Engineer: The target is a TM0996/MTH895 family glutaredoxin-like protein from Bacteroidales: MEIKVLGAGCAKCKTTYDLIQKVIDEHHLDVTLTKVEDIMEMLQYNIMATPAIVIDGVVRLKGYVPSTAEIEKLLGL

The starting antibody Fv, numbered sequentially along its heavy (H:) and light (L:) chains, is: VH: EVQLVQSGAEVKKPGSSVKVSCKASGYTFTNYLMHWVRQAPGQGLEWIGEIDPNDDDTKYNQKFKDRATLTVDKSTSTAYMELSSLRSEDTAVYYCARPLTVEDPGLIDVWGQGTLVTVSS VL: DIQMTQSPSSVSASVGDRVTITCKASQSIDDELAWYQQKPGKSPKLLIYKTGNLASGVPSRFSDSGSGTDFTLTISSLQPEDFATYFCQQDWRRTLTFGGGTKVEIK

Co-folded model of the target and the binder:
């Protein structure tokens, strides 16, 4: 499972990344978490609203900070 | 000029459904989310949900998820909100609303004129 | 959900008065807050967003402050057209939530 957090330097983006990392760590998940800040890579997903969460190439949410419960659901927990 | 023009007022009986339309003009309809917000008489604002016209993706306030349905017609640049199983407490002005920018989809700026829905026996 | 607690619920004031309205978020929302003005029978109008960003055409007598959980809207010298209801809105998470409103009335 590969998880990408798209967004550059915003508070929502940093918070979202940190929350996902925390859930991964707490559940000892074997997933790859990547932060994508490159605008050209973000355009490949046709995304203008950040943060965006992309899991295995599929955009799952965009434009807001997910709750811990939302993150757990996205990760199959 | 960006405009959101809503359908006219409706009077409904309890248990029925209402479908409110919102015609957008002056911008690229598929670039912006569309929000729906209601305001009961003398009350505050309550978010119903949002729809992305590009792919029909929706997010609902949990309170409404079993009764509200948001749709769009891209060919006419029109958004729709349907609310079923109406009750007297659903009496409110219903607004469609668009964000200020594409980058901040929850920062609402442009509002429709509102549609009064009255639910009475 | 993030609750937005707005106070006071109403204020009676005269033209020329300074009016301050507060909004408290139940958790940190950084600066992701917007203020709206609503006159009777009209749609809300965006005034200020993300602390310090006046919307187009909004007079400079409107200002705001805050970050995290505590936010204020200030009208430095109240004008006749400012008698309205004011709402805050958080744009941090979904569900989008609004404050309960503050009605500014003529004394």
């Amino acid at each position: 499972m590969e998880i990408k957090v798209l967004g550059a330097g915003c508070a929502k983006c940093k918070t979202t990344y940190d929350l996902i990392q925390k859930v991964i760590d707490e559940h000892h998940l074997d997933v790859t978490l990547t932060k994508v800040e490159d605008i050209m890579e973000m355009l490949q997903y046709n995304i203008m609203a950040t943060p965006a969460i992309v899991i295995d190439g599929v955009v799952r949410l965009k434009g807001y900070v997910p709750s811990t419960a939302e993150i757990e659901k996205l990760l199959g927990l | 000029e960006v405009q959101l023009v809503q359908s006219g007022a409706e009077v409904k009986k309890p248990g029925s459904s209402v479908k409110v339309s919102c015609k957008a003009s002056g911008y690229t309809f598929t670039n912006y989310l569309m929000h729906w917000v209601r305001q009961a008489p003398g009350q505050g604002l309550e978010w119903i949900g949002e729809i992305d016209p590009n792919d029909d993706d929706t997010k609902y306030n949990q309170k409404f998820k079993d009764r509200a349905t948001l749709t769009v017609d891209k060919s006419t640049s029109t958004a729709y909100m349907e609310l079923s199983s109406l009750r007297s407490e659903d009496t409110a002005v219903y607004y469609c609303a668009r964000p200020l920018t594409v980058e901040d989809p929850g920062l609402i700026d442009v509002w429709g004129q509102g549609t009064l829905v009255t639910v009475s026996s | 959900d993030i609750q937005m607690t707005q106070s006071p619920s109403s204020v009676s004031a005269s033209v020329g008065d300074r009016v301050t309205i507060t909004c408290k978020a139940s958790q940190s929302i950084d600066d992701e807050l917007a203020w709206y003005q609503q006159k009777p029978g009209k749609s809300p109008k965006l005034l200020i967003y993300k602390t310090g960003n006046l919307a187009s055409g909004v007079p400079s007598r409107f200002s705001d402050s805050g970050s995290g959980t505590d936010f204020t809207l200030t009208i430095s010298s109240l004008q006749p057209e400012d008698f309205a209801t004011y709402f805050c809105q958080q744009d941090w998470r979904r569900t989008l939530t609004f404050g309960g409103g503050t009605k500014v009335e003529i004394k």

Analyst: All structures and binding outcomes here are computed predictions, with no measurements behind them.

Engineer: The first mutant combines L:W92L and L:R93Y. L:W92 rests against target A11, K12, T15 and V65 and shares a backbone hydrogen bond with V65, which L:R93 also touches. How does it compare with the start?

Analyst: It probably underperforms by a wide margin. No reliable bound arrangement emerges. The smaller leucine may leave part of the tryptophan's surface uncovered, but either swap could be responsible.

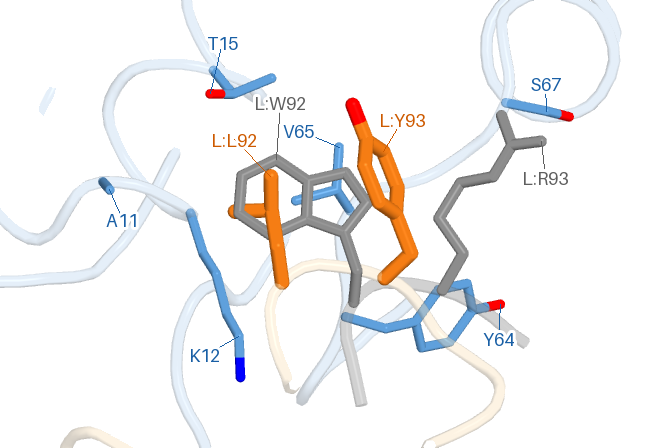
L:W92L and L:R93Y appear with old side chains in gray, new ones in orange, and target residues including A11, K12, T15 and V65 in blue. In every panel, a dashed line is a polar contact in that particular model; a bond that most other predictions lack is treated as absent in the text.

Engineer: The backbone of L:D91 hydrogen-bonds to target K12, and L:R94 lies against target Y64. Would L:D91W with L:R94L disrupt binding?

Analyst: Yes, predicted binding is weaker, and the mutant's placement is uncertain. Tryptophan may be too bulky beside target K12, though this pair cannot separate the two effects.

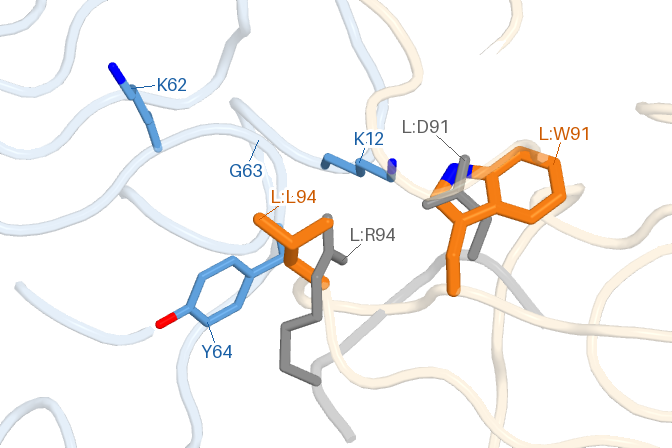
L:D91W and L:R94L are laid onto the earlier design's pose, near target K12, K62, G63 and Y64.

Engineer: H:E103 only grazes target M48 and A49, while L:R93 contacts target V65. Does H:E103S with L:R93L reduce binding?

Analyst: Yes, the prediction falls sharply. There is no dependable complex to inspect, so the contacts cannot show whether losing the acid or the arginine matters more.

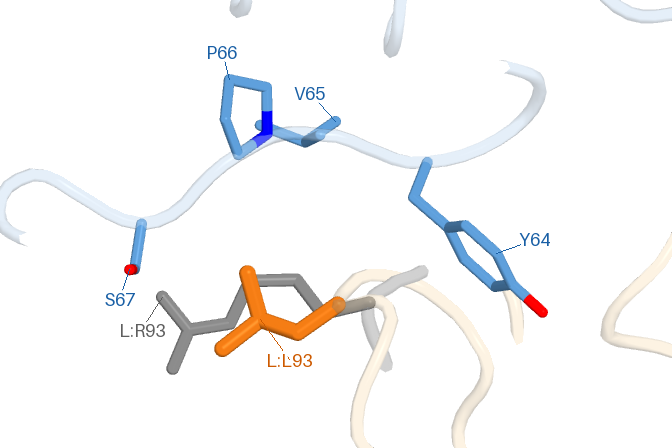
L:R93L is shown beside target Y64, V65, P66 and S67.

Engineer: L:D30 sits against target A11. So if I introduce L:D30Y, along with L:R93S at the contact with target V65, does binding go down?

Analyst: Yes, it is expected to drop steeply, again without a trustworthy pose. Every large loss so far involves replacing L:R93, which casts suspicion on that change without isolating it.

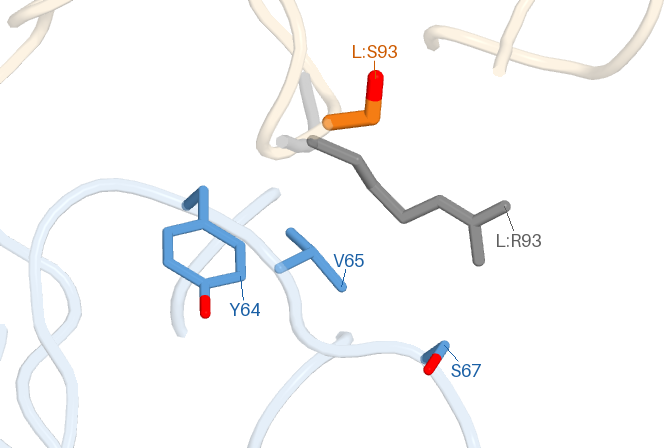
L:R93S is drawn with target Y64, V65 and S67.

Engineer: Take L:W92F alone, keeping an aromatic ring where the tryptophan meets target A11, K12, T15 and V65. Does it help or hurt?

Analyst: It hurts badly in the prediction, and the Fv has no convincing placement. This light-chain CDR3 tryptophan spans a target helix and a neighboring loop. Its fused rings probably provide a reach that phenylalanine and leucine lack.

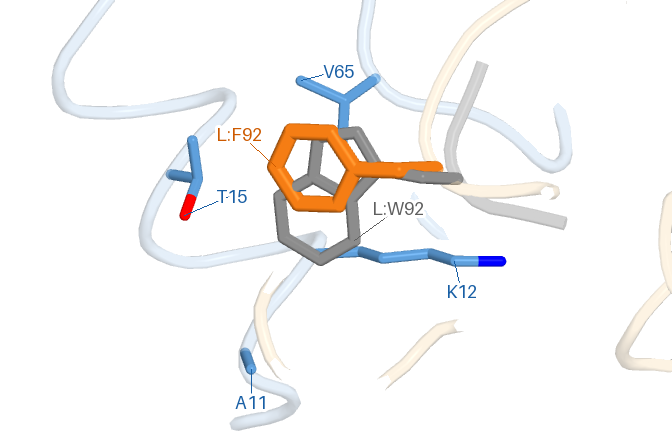
L:W92F is shown among target A11, K12, T15 and V65.

Engineer: In heavy-chain CDR2, H:D52 forms a salt bridge with target K62, and H:K59 brushes target Y64 and E70. Does H:D52R with H:K59P leave binding unchanged?

Analyst: No, modelled binding goes down. H:R52 puts a positive charge near target K62, and H:P59 makes no lasting contact. New hydrogen bonds from H:E50 to target Y64 and from L:R93 to the backbone of target V65 do not compensate. Repulsion is a likely cause, although proline may also strain the backbone.

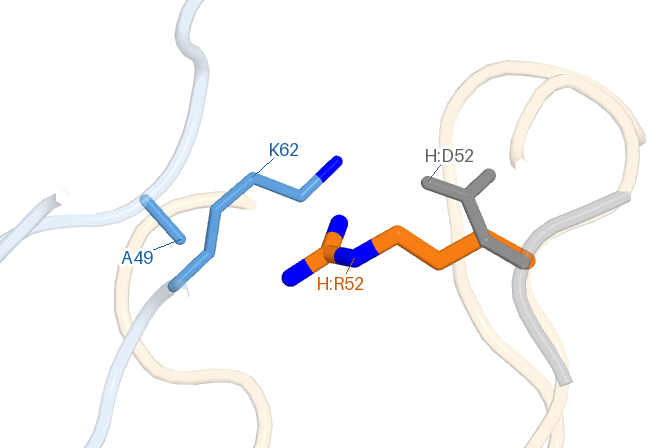
H:D52R appears next to target A49 and K62.

Engineer: Evaluate L:D30F, at the light-chain CDR1 contact with target A11, against the current lead, which is still the starting design.

Analyst: It probably matches the lead, so the aspartate stays. Phenylalanine also rests on target A11, suggesting that this contact with a small methyl group needs no charge and gains little from a ring.

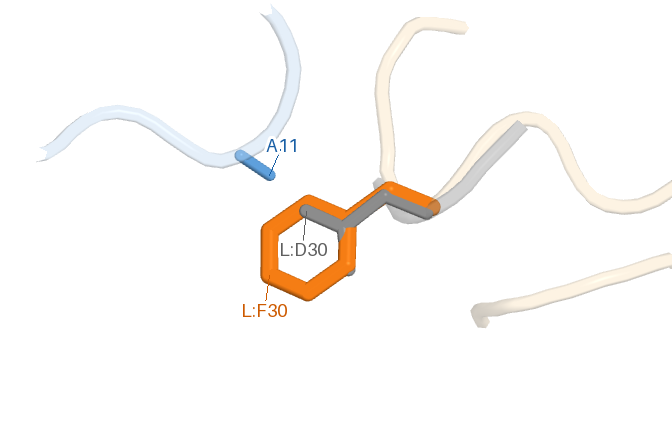
L:D30F is drawn beside target A11.

Engineer: H:V102, in heavy-chain CDR3, leans on target M48. Would H:V102A disrupt binding?

Analyst: No, predicted binding looks undisturbed, and the lead stays as it is. Alanine still reaches target M48, so valine's extra carbons seem to add little.

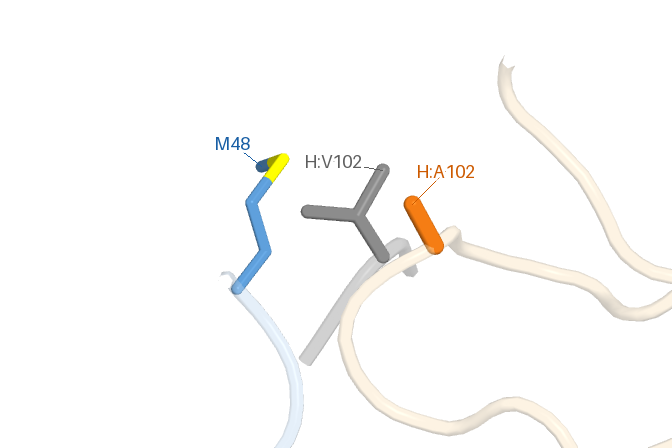
H:V102A is shown with target M48.

Engineer: L:D30 touches target A11, and L:R94 touches target Y64. Does L:D30N with L:R94F reduce binding?

Analyst: Yes, it greatly reduces computed binding and leaves the pose unresolved. The tolerance for phenylalanine at L:30 makes L:R94F the stronger suspect, but neither of these swaps is tested alone.

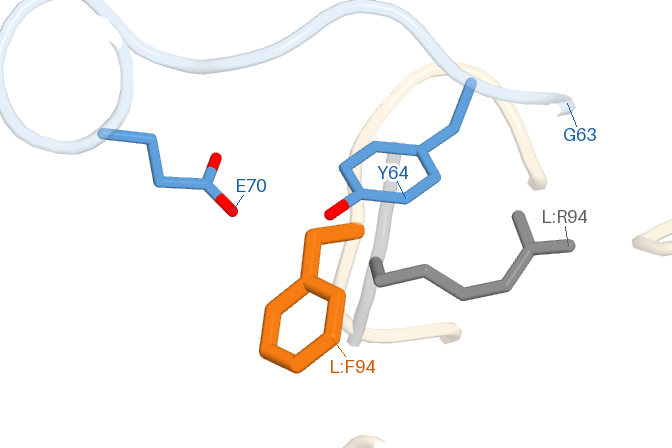
L:R94F appears with target G63, Y64 and E70.

Engineer: H:D57, in heavy-chain CDR2, has no consistent contact with the target. If I introduce H:D57E, does binding go down?

Analyst: No, it is predicted to hold steady. Glutamate keeps the charge and finds no partner despite its extra length, which probably explains the tie. The swap is not kept.

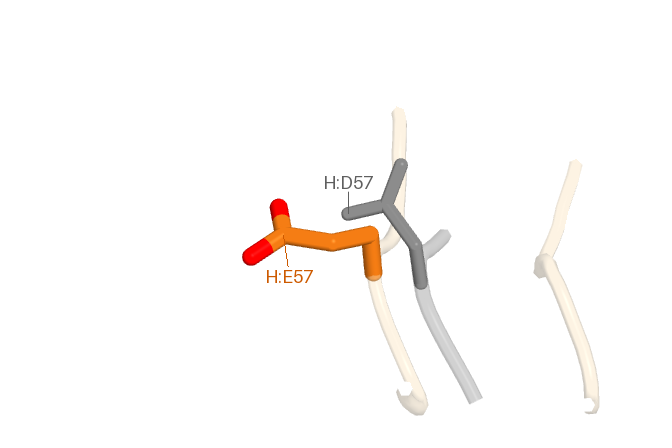
H:D57E is shown with no target residue near enough to draw.

Engineer: Now take L:R93F by itself, replacing the arginine that lies against target V65. Does it help or hurt?

Analyst: It hurts predicted binding severely, with no credible complex. Here a change at L:93 is sufficient for the loss. Together with the tyrosine, leucine and serine mutants, that suggests a need for arginine's long, hydrogen-bond-donating side chain, even beside a hydrophobic valine.

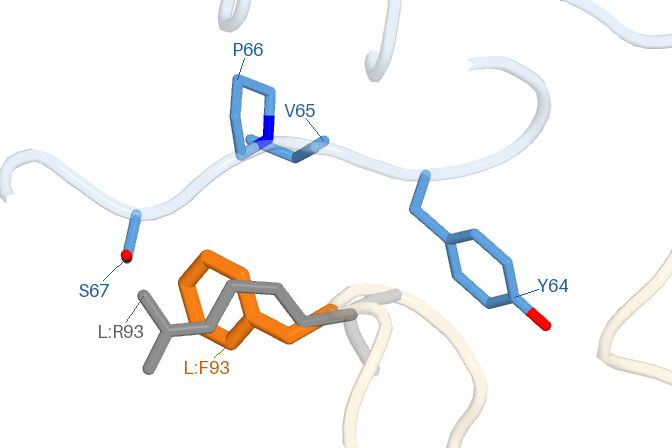
L:R93F is drawn alongside target Y64, V65, P66 and S67.

Engineer: Its neighbor L:R94 rests on target Y64. Does L:R94S leave binding unchanged?

Analyst: No, expected binding goes far down, and the bound arrangement is unclear. Serine is probably too short to cover the tyrosine as arginine can. Size alone may not suffice, given the poor showing of the mutant carrying L:R94F.

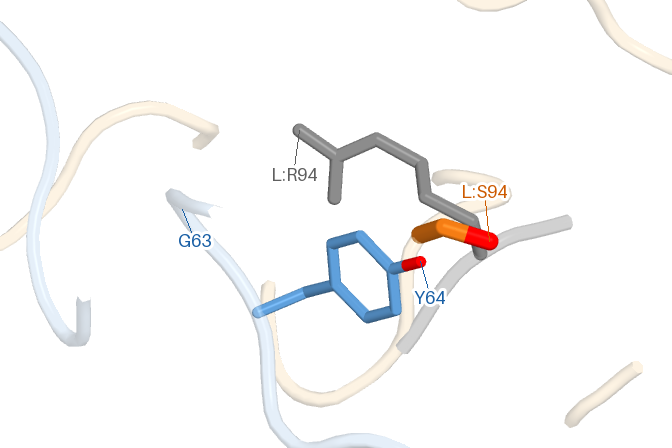
L:R94S is shown near target G63 and Y64.

Engineer: H:P105, in heavy-chain CDR3, nestles against target A49 and G63. Evaluate H:P105E against the current lead.

Analyst: It probably underperforms. Glutamate keeps the contact with target A49 and forms a salt bridge with target K62, while H:K59 gains a hydrogen bond to target Y64. However, the contact with target G63 disappears. Proline's compact, rigid ring may be worth more against these small residues than another charge pair.

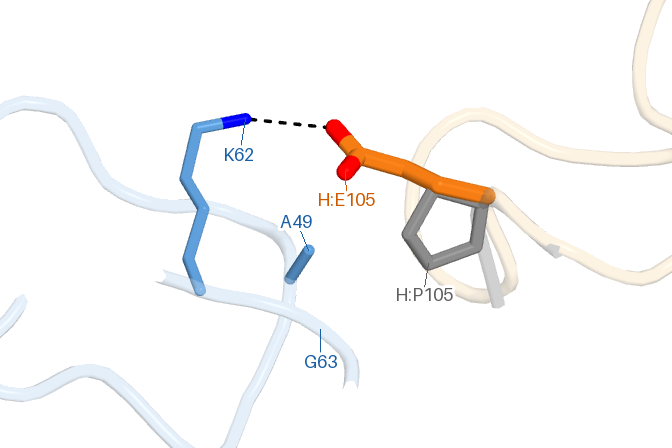
H:P105E appears with target A49, K62 and G63.

Engineer: H:L33, in heavy-chain CDR1, makes no persistent target contact. Would H:L33F disrupt binding?

Analyst: No, it greatly enhances predicted binding, and this mutant becomes the current lead. The ring presses against target K62. Elsewhere, H:D55 gains a salt bridge with that lysine, H:K59 hydrogen-bonds to target Y64, and H:E103 forms a backbone-to-backbone hydrogen bond with target T50. Phenylalanine plausibly fills a gap that leucine leaves, helping the surrounding loops settle onto the target.

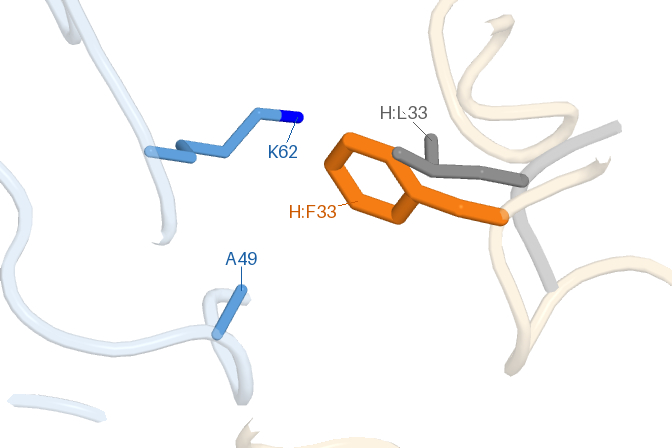
H:L33F is drawn with target A49 and K62.

Engineer: On that lead, L:R94 contacts target Y64, and L:T95 has no regular target partner. Does L:R94L with L:T95P reduce binding?

Analyst: No, computed binding increases, and both swaps carry forward. L:L94 still lies on target Y64, L:P95 makes no steady contact, and L:R93 gains a hydrogen bond to the backbone of target P66 while leaving target S67. H:K59 loses its hydrogen bond to target Y64 and a salt bridge with target E70.

Leucine may fit the tyrosine while proline stiffens the loop in a useful shape. Neither gets sole credit, especially since L:R94L also appears in the weaker mutant with L:D91W.

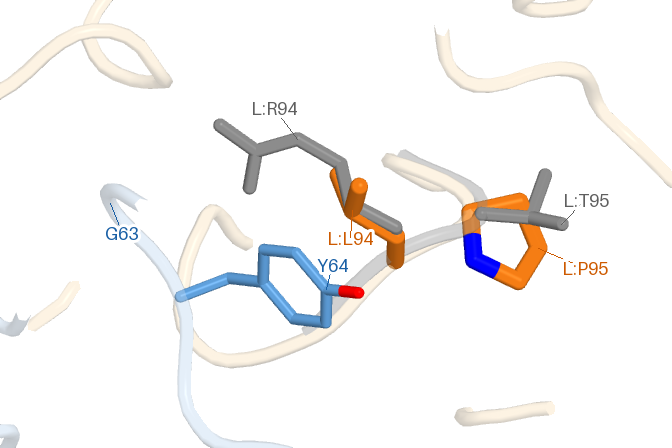
L:R94L and L:T95P are shown with target G63 and Y64.

Engineer: In the current lead, L:D91 holds target K12 through both its backbone and a salt bridge. So if I introduce L:D91G, does binding go down?

Analyst: No, it is predicted to go up, and the swap joins the lead. Glycine gives up the salt bridge but keeps the backbone hydrogen bond, and H:N54 gains a hydrogen bond to the backbone of target N46. The main chain seems to be what counts at L:91. Removing the side chain may relieve crowding or strain, which would also fit the loss in the mutant with tryptophan there.

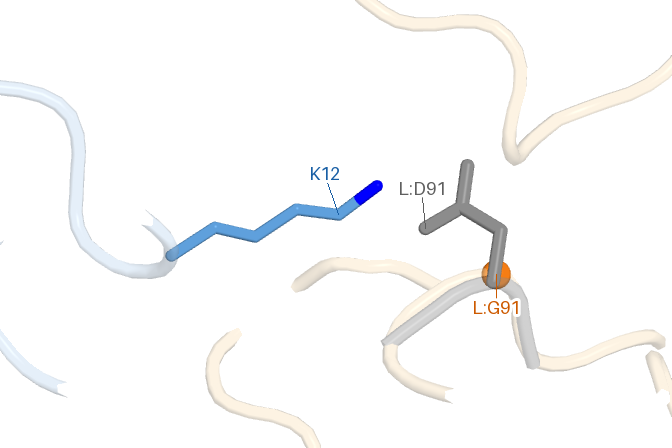
L:D91G appears beside target K12.

Engineer: L:R93 now hydrogen-bonds to the backbones of target V65 and P66, and L:L94 covers target Y64. Does L:R93D with L:L94R help or hurt?

Analyst: It hurts modelled binding greatly, so the lead stands. L:D93 only skims target Y64 and V65, while L:R94 maintains contact with the tyrosine. H:K59 regains its bonds to target Y64 and E70, but the hydrogen bonds from H:N54 to target N46 and from L:G91 to target K12 vanish. Aspartate cannot donate to backbone carbonyls as arginine does, making it the likelier cause, although the reversion at L:94 may contribute.

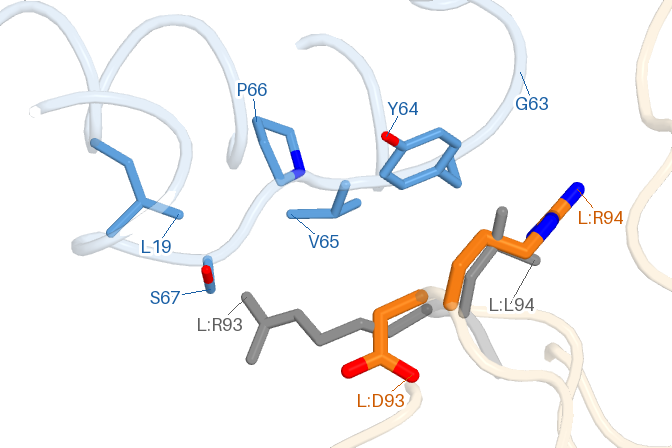
L:R93D and L:L94R are drawn with target residues including Y64, V65, P66 and S67.

Engineer: Which design is best overall?

Analyst: The one carrying H:L33F, L:D91G, L:R94L and L:T95P, which is predicted to bind far better than the start and has a confidently modelled interface. Its sequence is: VH: EVQLVQSGAEVKKPGSSVKVSCKASGYTFTNYFMHWVRQAPGQGLEWIGEIDPNDDDTKYNQKFKDRATLTVDKSTSTAYMELSSLRSEDTAVYYCARPLTVEDPGLIDVWGQGTLVTVSS VL: DIQMTQSPSSVSASVGDRVTITCKASQSIDDELAWYQQKPGKSPKLLIYKTGNLASGVPSRFSDSGSGTDFTLTISSLQPEDFATYFCQQGWRLPLTFGGGTKVEIK

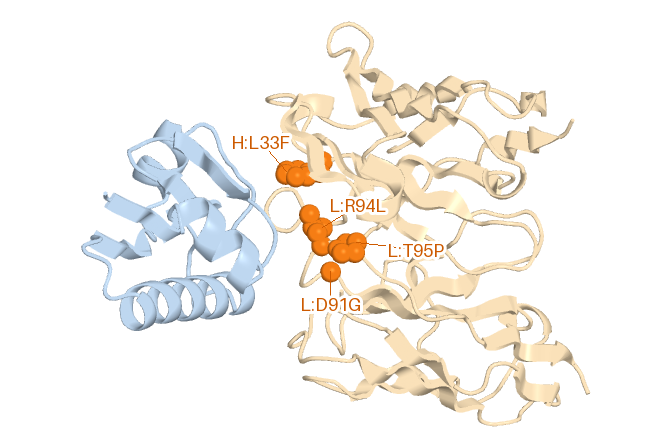
The whole final complex shows the target in pale blue and the binder in pale orange, with side chains that differ from the start as orange spheres.

Engineer: What does this target want from a binder?

Analyst: The predictions favor a light-chain CDR3 with tryptophan at L:92, spanning target A11, K12, T15 and V65, and arginine at L:93, bonding to the backbones of target V65 and P66. Around them, they favor glycine at L:91 and the pair L:L94 and L:P95, with the leucine on target Y64.

Two target lysines each receive an aromatic ring and a pair of acids. Target K62 meets H:F33, H:D52 and H:D55, while target K12 meets L:W92, L:E32 and H:D104. Heavy-chain CDR3 adds a compact proline at H:105 against target A49 and G63, and a backbone bond from H:E103 to target T50. There is some latitude at L:30, H:57 and H:102.

The predictions argue against shrinking L:W92, replacing L:R93 or putting serine at L:94. Less certainly, because the evidence comes from paired swaps, they disfavor bulk at L:91, phenylalanine at L:94 and positive charge at H:52. They also caution against pursuing salt bridges at the expense of fit: H:P105E adds one and lowers predicted binding, whereas L:D91G removes one and raises it.